Client: The target is a bacterial winged helix-turn-helix transcriptional regulator: MKTRENNTPALTREALESAAHCLRTLAHPIRLQIVALLLSDELTVGDLASACQVTPAAASTHLGLMKDRGILRAERRGREVYYLVDETAVSGIIDCLRNRFGQK

The starting nanobody, numbered sequentially, is: QVQLVESGGGLVQPGGSLRLSCAASGFTSDLLQMAWFRQAPGKEREGVSWLNLDFDFATYVDSVKDRFTISRHNANNTVYLQMNMLKPEDTAIYYCAAVKYGRYYRRDEGYDYWGQGTQVTVSS

Predicted starting complex, target first:
């Protein structure tokens, strides 16, 4: 057990600004649904549009925003583009939301 | 500590139908995804169908699309695979799999829990 040095990461002002930016980007029901789906599946834009019940254009807009803000990254696989969760905090955020707001 | 038990396999003629069941027991409340995999003789195990448990969103490998349907009974933690228009190529041992954590993978190494499998044989 390595407990000799207890270095808790600091919530500096810079860290808080970054966290706030991430949270503002996720503050939308469709974007939350997209990241929750992408944590558990590899989906195309069409799959995400279908799952979220939005047009492909609307899905692309949400995906692009989250990619531009560093939450997602894009990978080309053949003729399709797949989006992947790139922000390490997203899984913890979704778990917290599932635990607090999830319905059985 | 999740236990998965498959049932519903058997022998069926080409064009026939089968419905597989996967009953999950143990600490199942935080399962994120369940899936069906299959392994034909002499081949590697491959994904067949995947179900996101947050949104009941299903996907399928291309070879079974429009023939197979994955679904869930909300009351009893049971996932089904309805298999229609069965072909000899669908002959395999079918496995139910589940995962609680992290990143979903379509490949089998992304799954934490596995059933023992149920044989499906499609022959004339």

Consultant: All the structures and binding effects I describe are computed predictions, not measurements.

Client: In the binder's CDR3, Arg103 sits near the target's like-charged Arg73, and Tyr104 packs against target Ser40 and Asp41. True or false: Arg103Tyr/Tyr104Ile would favor binding.

Consultant: False; it is predicted to disfavor binding. No reliable pose emerges, so the cause is unclear, but removing a possible repulsion is not enough here.

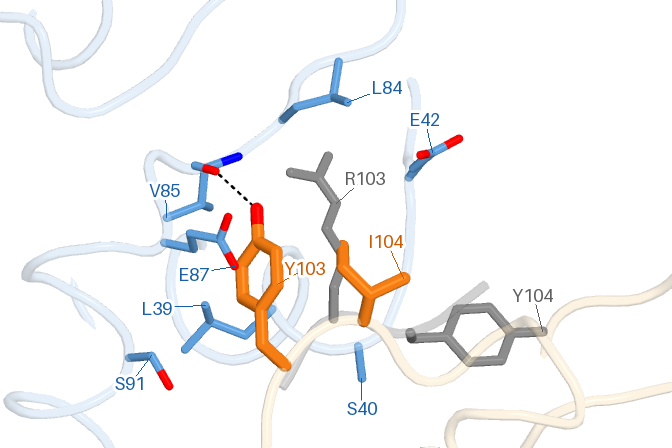
Arg103Tyr/Tyr104Ile near target Leu39, Ser40 and Val85, with old side chains gray, new ones orange and target residues blue. Dashes in these pictures mark polar contacts in a single prediction; the text goes by what most predictions agree on, which may be fewer bonds.

Client: Phe55 in CDR2 rests on target Gln33, Ala36 and Leu37. Arg106 in CDR3 forms a salt bridge with target Asp41 and hydrogen-bonds to Glu42's backbone. Your best estimate for Phe55Leu/Arg106Phe?

Consultant: It weakens binding greatly, by this estimate. The pose is uncertain, though losing both an aromatic face and a charge pair could explain the decline.

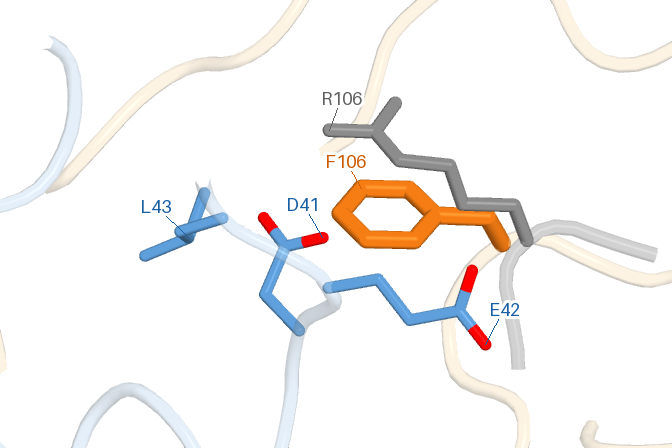
Arg106Phe overlaid on the earlier pose, beside target Asp41, Glu42 and Leu43.

Client: Is binding better after Tyr104Asn/Arg106Tyr, replacing two binder residues that touch target Asp41?

Consultant: No, it is predicted to be worse, with no dependable pose. Neither replacement offers that aspartate a positive charge, which may matter.

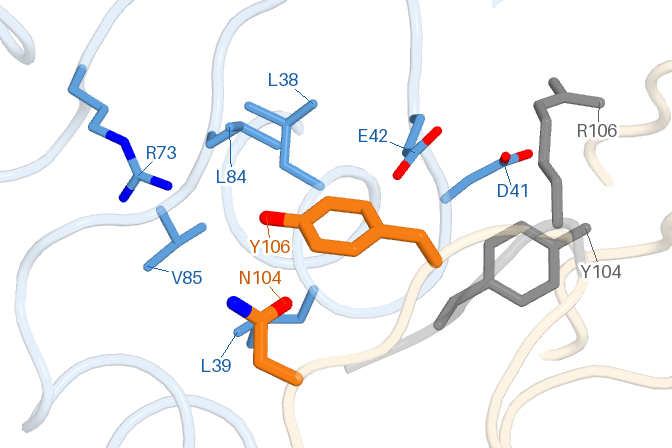
Tyr104Asn/Arg106Tyr overlaid on the earlier pose, near target Leu39, Asp41 and Glu42.

Client: The binder's Gln33, in CDR1, hydrogen-bonds to target Ser40, while Gly102 in CDR3 grazes target Leu39. What would you anticipate from Gln33Tyr/Gly102Val?

Consultant: A predicted decline. The added bulk may fit poorly, but the pose is too uncertain to tell.

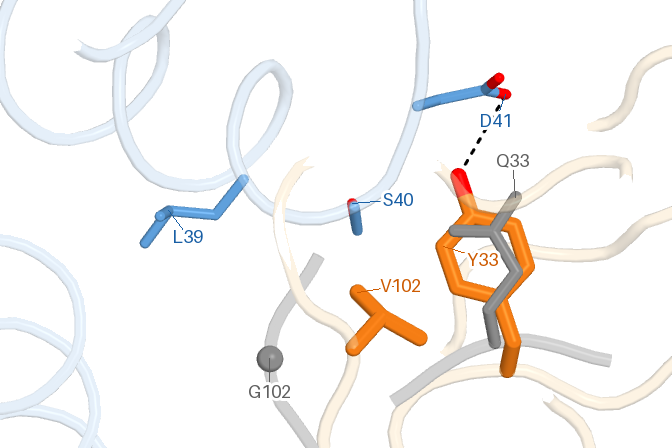
Gln33Tyr/Gly102Val near target Leu39, Ser40 and Asp41.

Client: Tyr104 lies against target Ser40 and Asp41, and its neighbor Tyr105 makes no steady contact. Classify Tyr104Ile/Tyr105Arg: enhancing, neutral or detrimental?

Consultant: Strongly enhancing, in the prediction, so this becomes the working design. The pose shifts: Ile104 packs against target Leu39, Val85, Thr88 and Ser91, and Arg105's backbone hydrogen-bonds to the backbones of target Leu39 and Asp41. Binder Tyr101 gains contacts with target Asp95, Arg98 and Asn99, while the Asn52 bond to target Ser40 and the Arg106 bridge to target Asp41 disappear.

A branched hydrophobic side chain plausibly suits that partly nonpolar patch. Yet Ile104 also appears in the weaker Arg103Tyr design, so its context seems to matter.

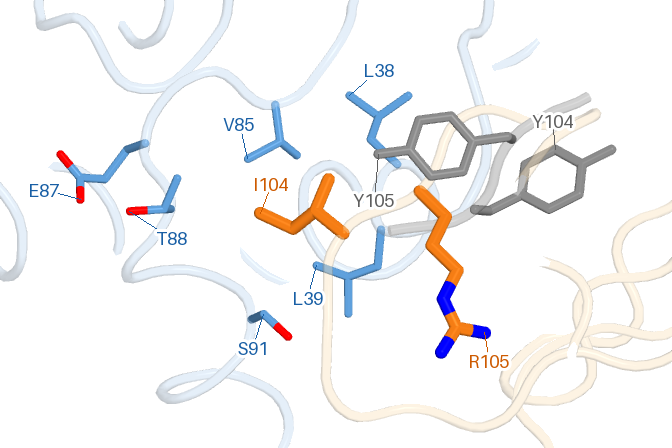
Tyr104Ile/Tyr105Arg near target Leu39, Val85, Thr88 and Ser91, with the old binder overlaid on the new pose.

Client: Asp54 in CDR2 pairs with target Arg98. Arg106 now bridges to target Glu42 and Glu75, and Arg107 to target Asp41. True or false: Asp54Glu/Arg106Lys/Arg107Lys would improve on the working design.

Consultant: False; predicted binding is far worse. Glu54 keeps its salt bridge, but both lysines lose theirs. Charge alone seems insufficient; arginine's broad guanidinium group may engage these carboxylates better.

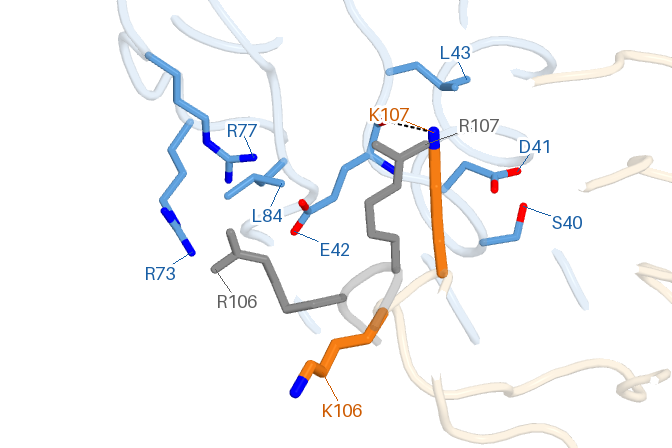
Arg106Lys/Arg107Lys near target Asp41, Glu42, Arg73 and Arg77.

Client: Could you estimate the effect of Asp54Thr/Thr59Ser/Arg107Lys? Asp54 and Arg107 make those salt bridges, while Thr59 in CDR2 only brushes target Asp41 and Leu43.

Consultant: Much weaker binding, by this estimate, and no trustworthy pose. Threonine cannot supply the charge that complements target Arg98, one possible cost among three changes.

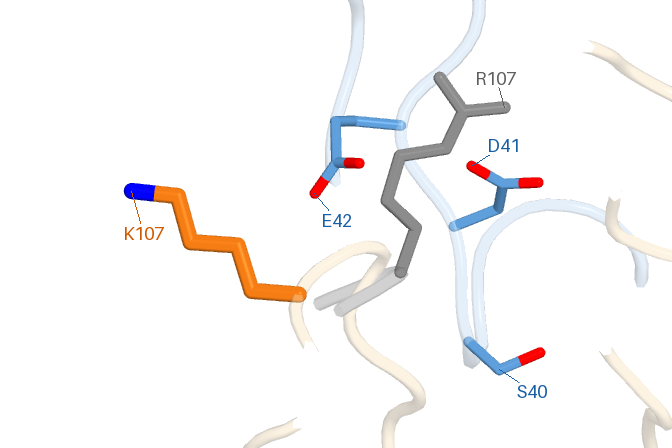
Arg107Lys overlaid on the earlier pose, beside target Ser40, Asp41 and Glu42.

Client: Leu32 in CDR1 packs against target Leu39, and Arg106 holds the two target glutamates. Is binding better after Leu32Asp/Arg106His?

Consultant: No, the prediction is far worse. Asp32 hydrogen-bonds to target Ser40, but His106 hardly reaches Glu42, and binder Phe57 loses target Leu37. Histidine is probably too short and too weakly charged to replace arginine.

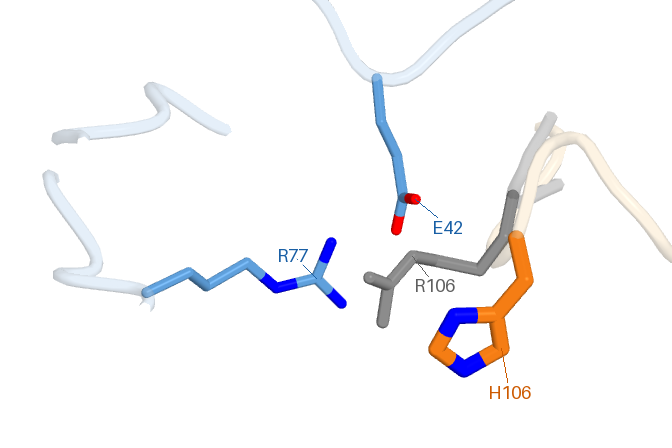
Arg106His near target Glu42 and Arg77, with the old binder overlaid on the new pose.

Client: What would you anticipate from Leu32Asn/Gln33Asn? Leu32 contacts target Leu39, and the binder's Gln33 hydrogen-bonds to both the backbone and side chain of target Ser40.

Consultant: A decline in predicted binding. Asn32 bonds to Ser40, while Asn33 keeps only the backbone bond. Despite some gains elsewhere, binder Gly102 loses its bond to target Asp95, and Ile104 leaves target Thr88. The substitutions may unsettle neighboring CDR3.

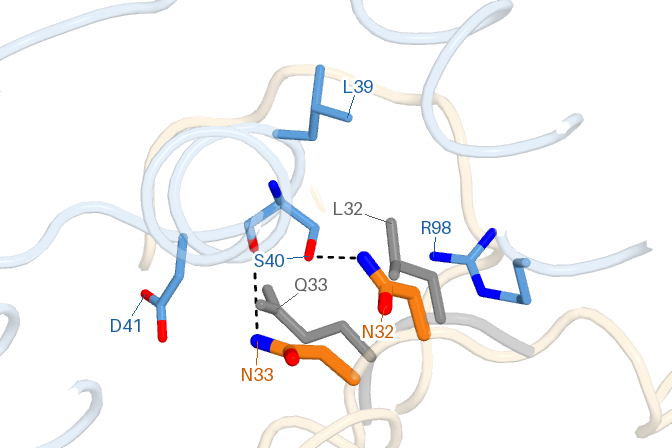
Leu32Asn/Gln33Asn near target Leu39, Ser40 and Asp41.

Client: Classify Asp54Glu/Phe55Leu, where Asp54 pairs with target Arg98 and Phe55 covers target Gln33, Ala36 and Leu37.

Consultant: Severely detrimental, as modelled, with the pose unresolved. Glu54 can form the bridge in another design, so the smaller Leu55 is a suspect, though neither change is tested alone.

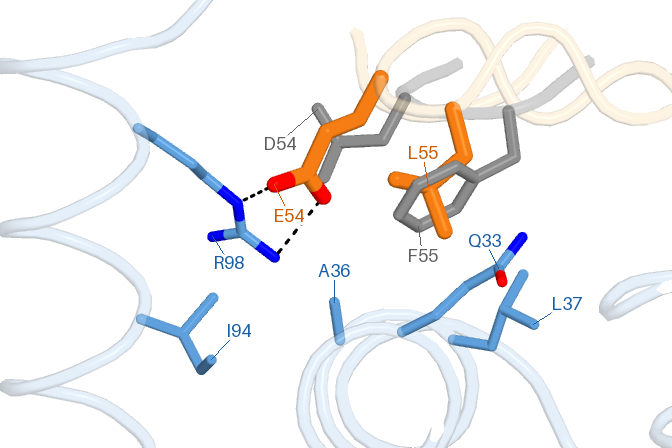
Asp54Glu/Phe55Leu near target Gln33, Ala36, Leu37 and Arg98.

Client: Gly102 and Arg103 use their backbones to hydrogen-bond to target Asp95 and Ser91, respectively. True or false: Gly102His/Arg103Leu would favor binding.

Consultant: False; it is expected to disfavor binding heavily. The pose shifts, His102 packs against target Leu39 and Ser91, and Leu103 barely meets Leu39. Both backbone bonds go, along with Tyr101's contacts. Glycine may permit a close approach that histidine prevents.

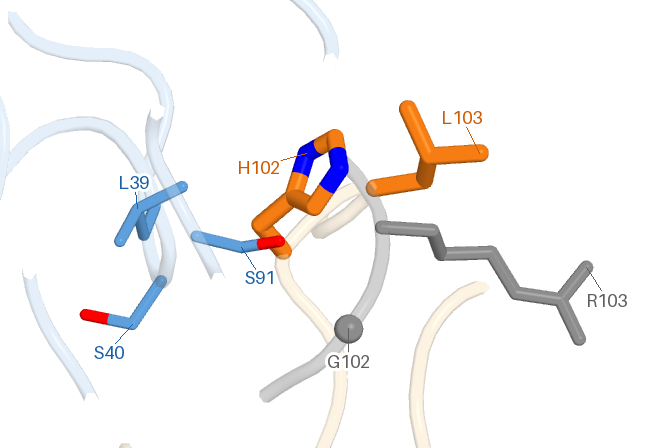
Gly102His/Arg103Leu near target Leu39, Ser40 and Ser91, with the old binder overlaid on the new pose.

Client: Phe57 in CDR2 spans target Leu37, Leu43, Asp47, Ser50 and Ala51, and Gly102 bonds to target Asp95. Your estimate for Phe57Ile/Gly102Ser?

Consultant: It weakens predicted binding sharply. There is no reliable pose to inspect, but isoleucine may cover that wide surface less well than a ring.

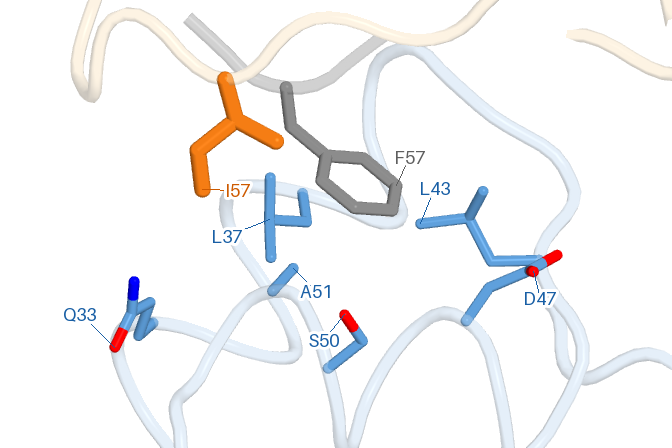
Phe57Ile near target Leu37, Leu43, Asp47, Ser50 and Ala51.

Client: Trp50 in CDR2 just skims target Asp41. Is binding better after Trp50Ile/Gly102Ser, which again replaces the glycine facing target Asp95?

Consultant: No, it is computed to be far worse. Ile50 remains marginal. Ser102 bonds to target Arg98 instead of Asp95, and Tyr101 loses its contacts. Even a small side chain at 102 may disturb the loop, although Trp50 could also have a structural role.

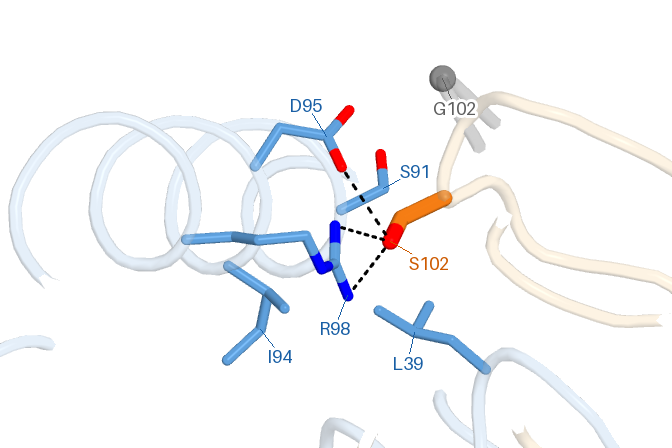
Gly102Ser near target Leu39, Asp95 and Arg98.

Client: Asn52 in CDR2 packs against target Leu37, and Arg106 bridges to target Glu42 and Glu75. What would you anticipate from Asn52Ile/Arg106Trp?

Consultant: A steep predicted decline, without a credible pose. Tryptophan cannot make those salt bridges, which is a plausible cause.

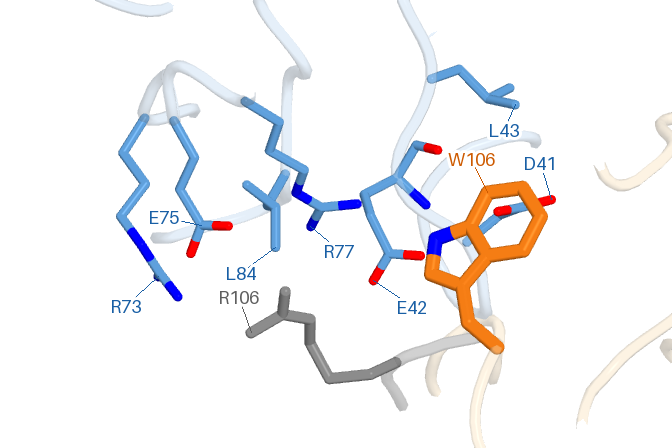
Arg106Trp overlaid on the earlier pose, near target Glu42, Arg73, Glu75 and Arg77.

Client: Classify Gln33Gly/Gly102Lys, which replaces the binder's hydrogen-bond partners for target Ser40 and Asp95.

Consultant: Highly detrimental, by prediction. Gly33 makes no steady contact, and Lys102 only grazes target Leu39 and Ser40. The pose shifts, and a new bridge from Arg105 to target Glu42 apparently cannot offset the lost bonds and Tyr101 contacts.

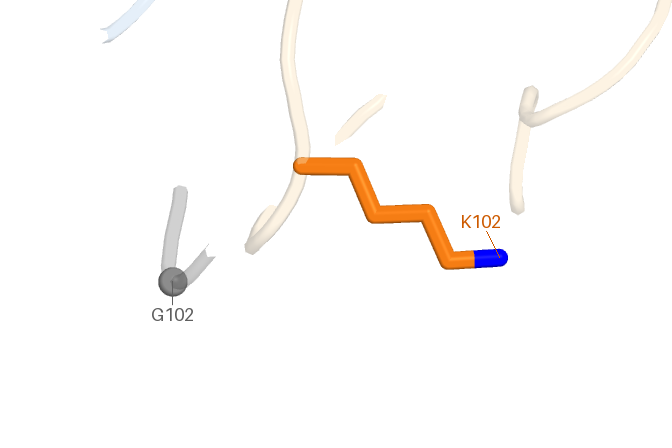
Gly102Lys, with the old binder overlaid on the new pose and no target residue close enough to draw.

Client: Tyr101 packs against target Asp95 and Arg98 and bonds to Asn99, while Arg106 and Arg107 engage target Asp41, Glu42 and Glu75. True or false: Tyr101Arg/Arg106Lys/Arg107Asp would favor binding.

Consultant: False; modelled binding is much poorer. In a shifted pose, Arg101 and Lys106 make only glancing contacts, and Asp107 makes no steady one. The acidic patch probably repels aspartate.

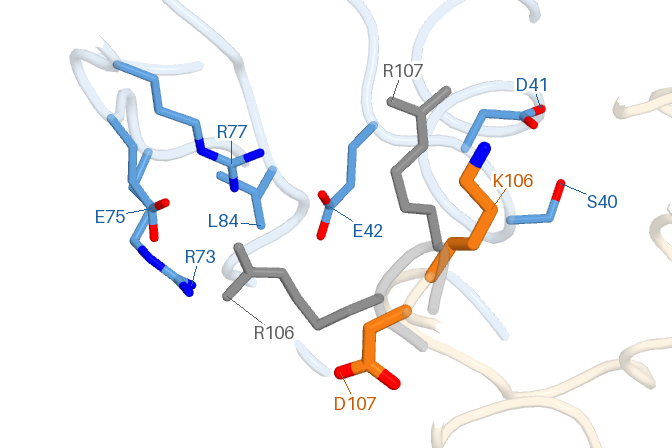
Arg106Lys/Arg107Asp near target Asp41, Glu42 and Glu75.

Client: Leu32 rests on target Leu39, Lys100 in CDR3 has no steady partner, and Tyr101 contacts target Asp95, Arg98 and Asn99. Your estimate for Leu32Val/Lys100Ala/Tyr101Pro?

Consultant: It strengthens binding, by this estimate, and becomes the working design. Val32 lightly touches target Ser40 and Arg98, Ala100 has no steady partner, and Pro101 skims target Asp95 and Arg98. Binder Gln33 also loses its bond to Ser40's side chain.

These contacts do not explain the gain. Proline might stiffen CDR3 in a useful shape, but no substitution can be credited individually. Tyr101's contacts seem dispensable here, so their loss in other designs may merely reflect a displaced loop.

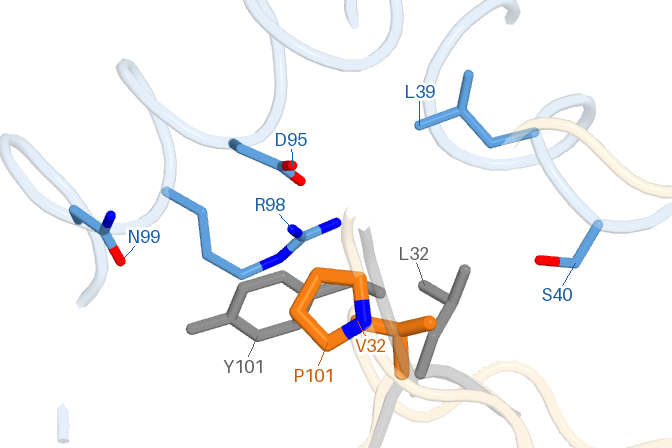
Leu32Val/Tyr101Pro near target Leu39, Ser40, Asp95 and Arg98.

Client: Asp54 and Arg107 still pair with target Arg98 and Asp41, and Pro101 lies lightly against target Asp95 and Arg98. Is binding better after Asp54Gly/Pro101Tyr/Arg107Asn?

Consultant: No, it is predicted to be far worse, with no convincing pose. Tyr101 is tolerated in an earlier working design, so removing two salt bridges seems the likelier cause.

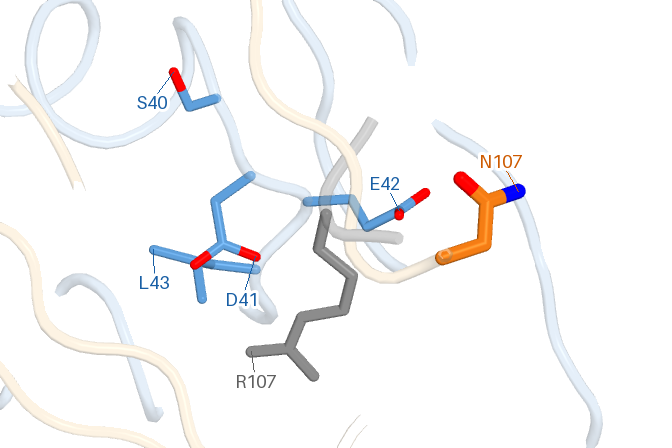
Arg107Asn overlaid on the earlier pose, near target Asp41, Glu42 and Leu43.

Client: Val32 brushes target Ser40 and Arg98, and Asp108 in CDR3 brushes target Glu42. Arg106 bridges to the target glutamates and packs against Leu84. What would you anticipate from Val32Ser/Arg106Phe/Asp108Tyr?

Consultant: A large predicted decline. The pose is unresolved, but losing Arg106's charge pairs is a reasonable suspect.

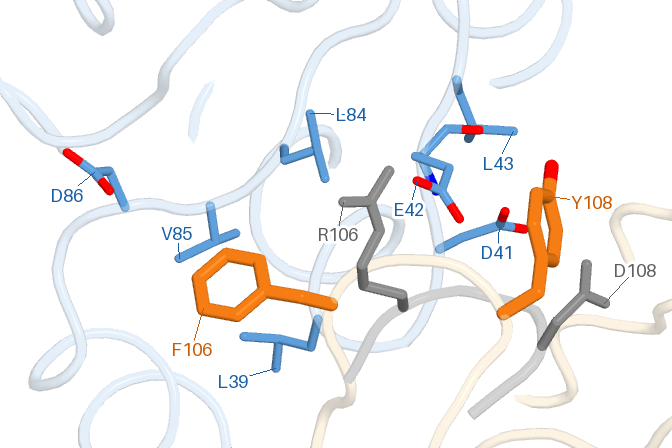
Arg106Phe/Asp108Tyr overlaid on the earlier pose, near target Asp41, Glu42 and Leu84.

Client: Which design is best overall?

Consultant: The one carrying Leu32Val/Lys100Ala/Tyr101Pro/Tyr104Ile/Tyr105Arg. Its interface is confidently modelled, and its predicted binding is far better than the starting design's.

Its sequence is: QVQLVESGGGLVQPGGSLRLSCAASGFTSDLVQMAWFRQAPGKEREGVSWLNLDFDFATYVDSVKDRFTISRHNANNTVYLQMNMLKPEDTAIYYCAAVAPGRIRRRDEGYDYWGQGTQVTVSS

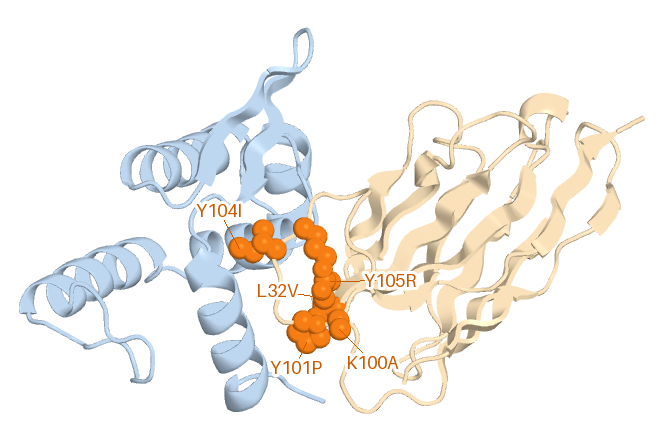
The final complex, with the target pale blue, the binder pale orange and side chains that differ from the start as orange spheres.

Client: What does this target want from a binder?

Consultant: The predictions favor aromatic rings at binder positions 55 and 57 around target Leu37, supported by Asn52, and a branched hydrophobic residue at 104 against target Leu39 and Val85. They favor an acid at 54 for target Arg98, and arginines at 106 and 107 for target Asp41, Glu42 and Glu75, despite nearby Arg73 and Arg77.

Backbone hydrogen bonds complete the modelled interface: binder Gln33 reaches target Ser40's backbone, while the backbones of Gly102 and Arg105 meet target Asp95 and Leu39.

The predictions argue against any side chain at 102, polar residues at 32, smaller replacements for the two phenylalanines, and swapping Arg106 or Arg107, even for lysine. Every design changes several residues at once, so each preference remains an inference.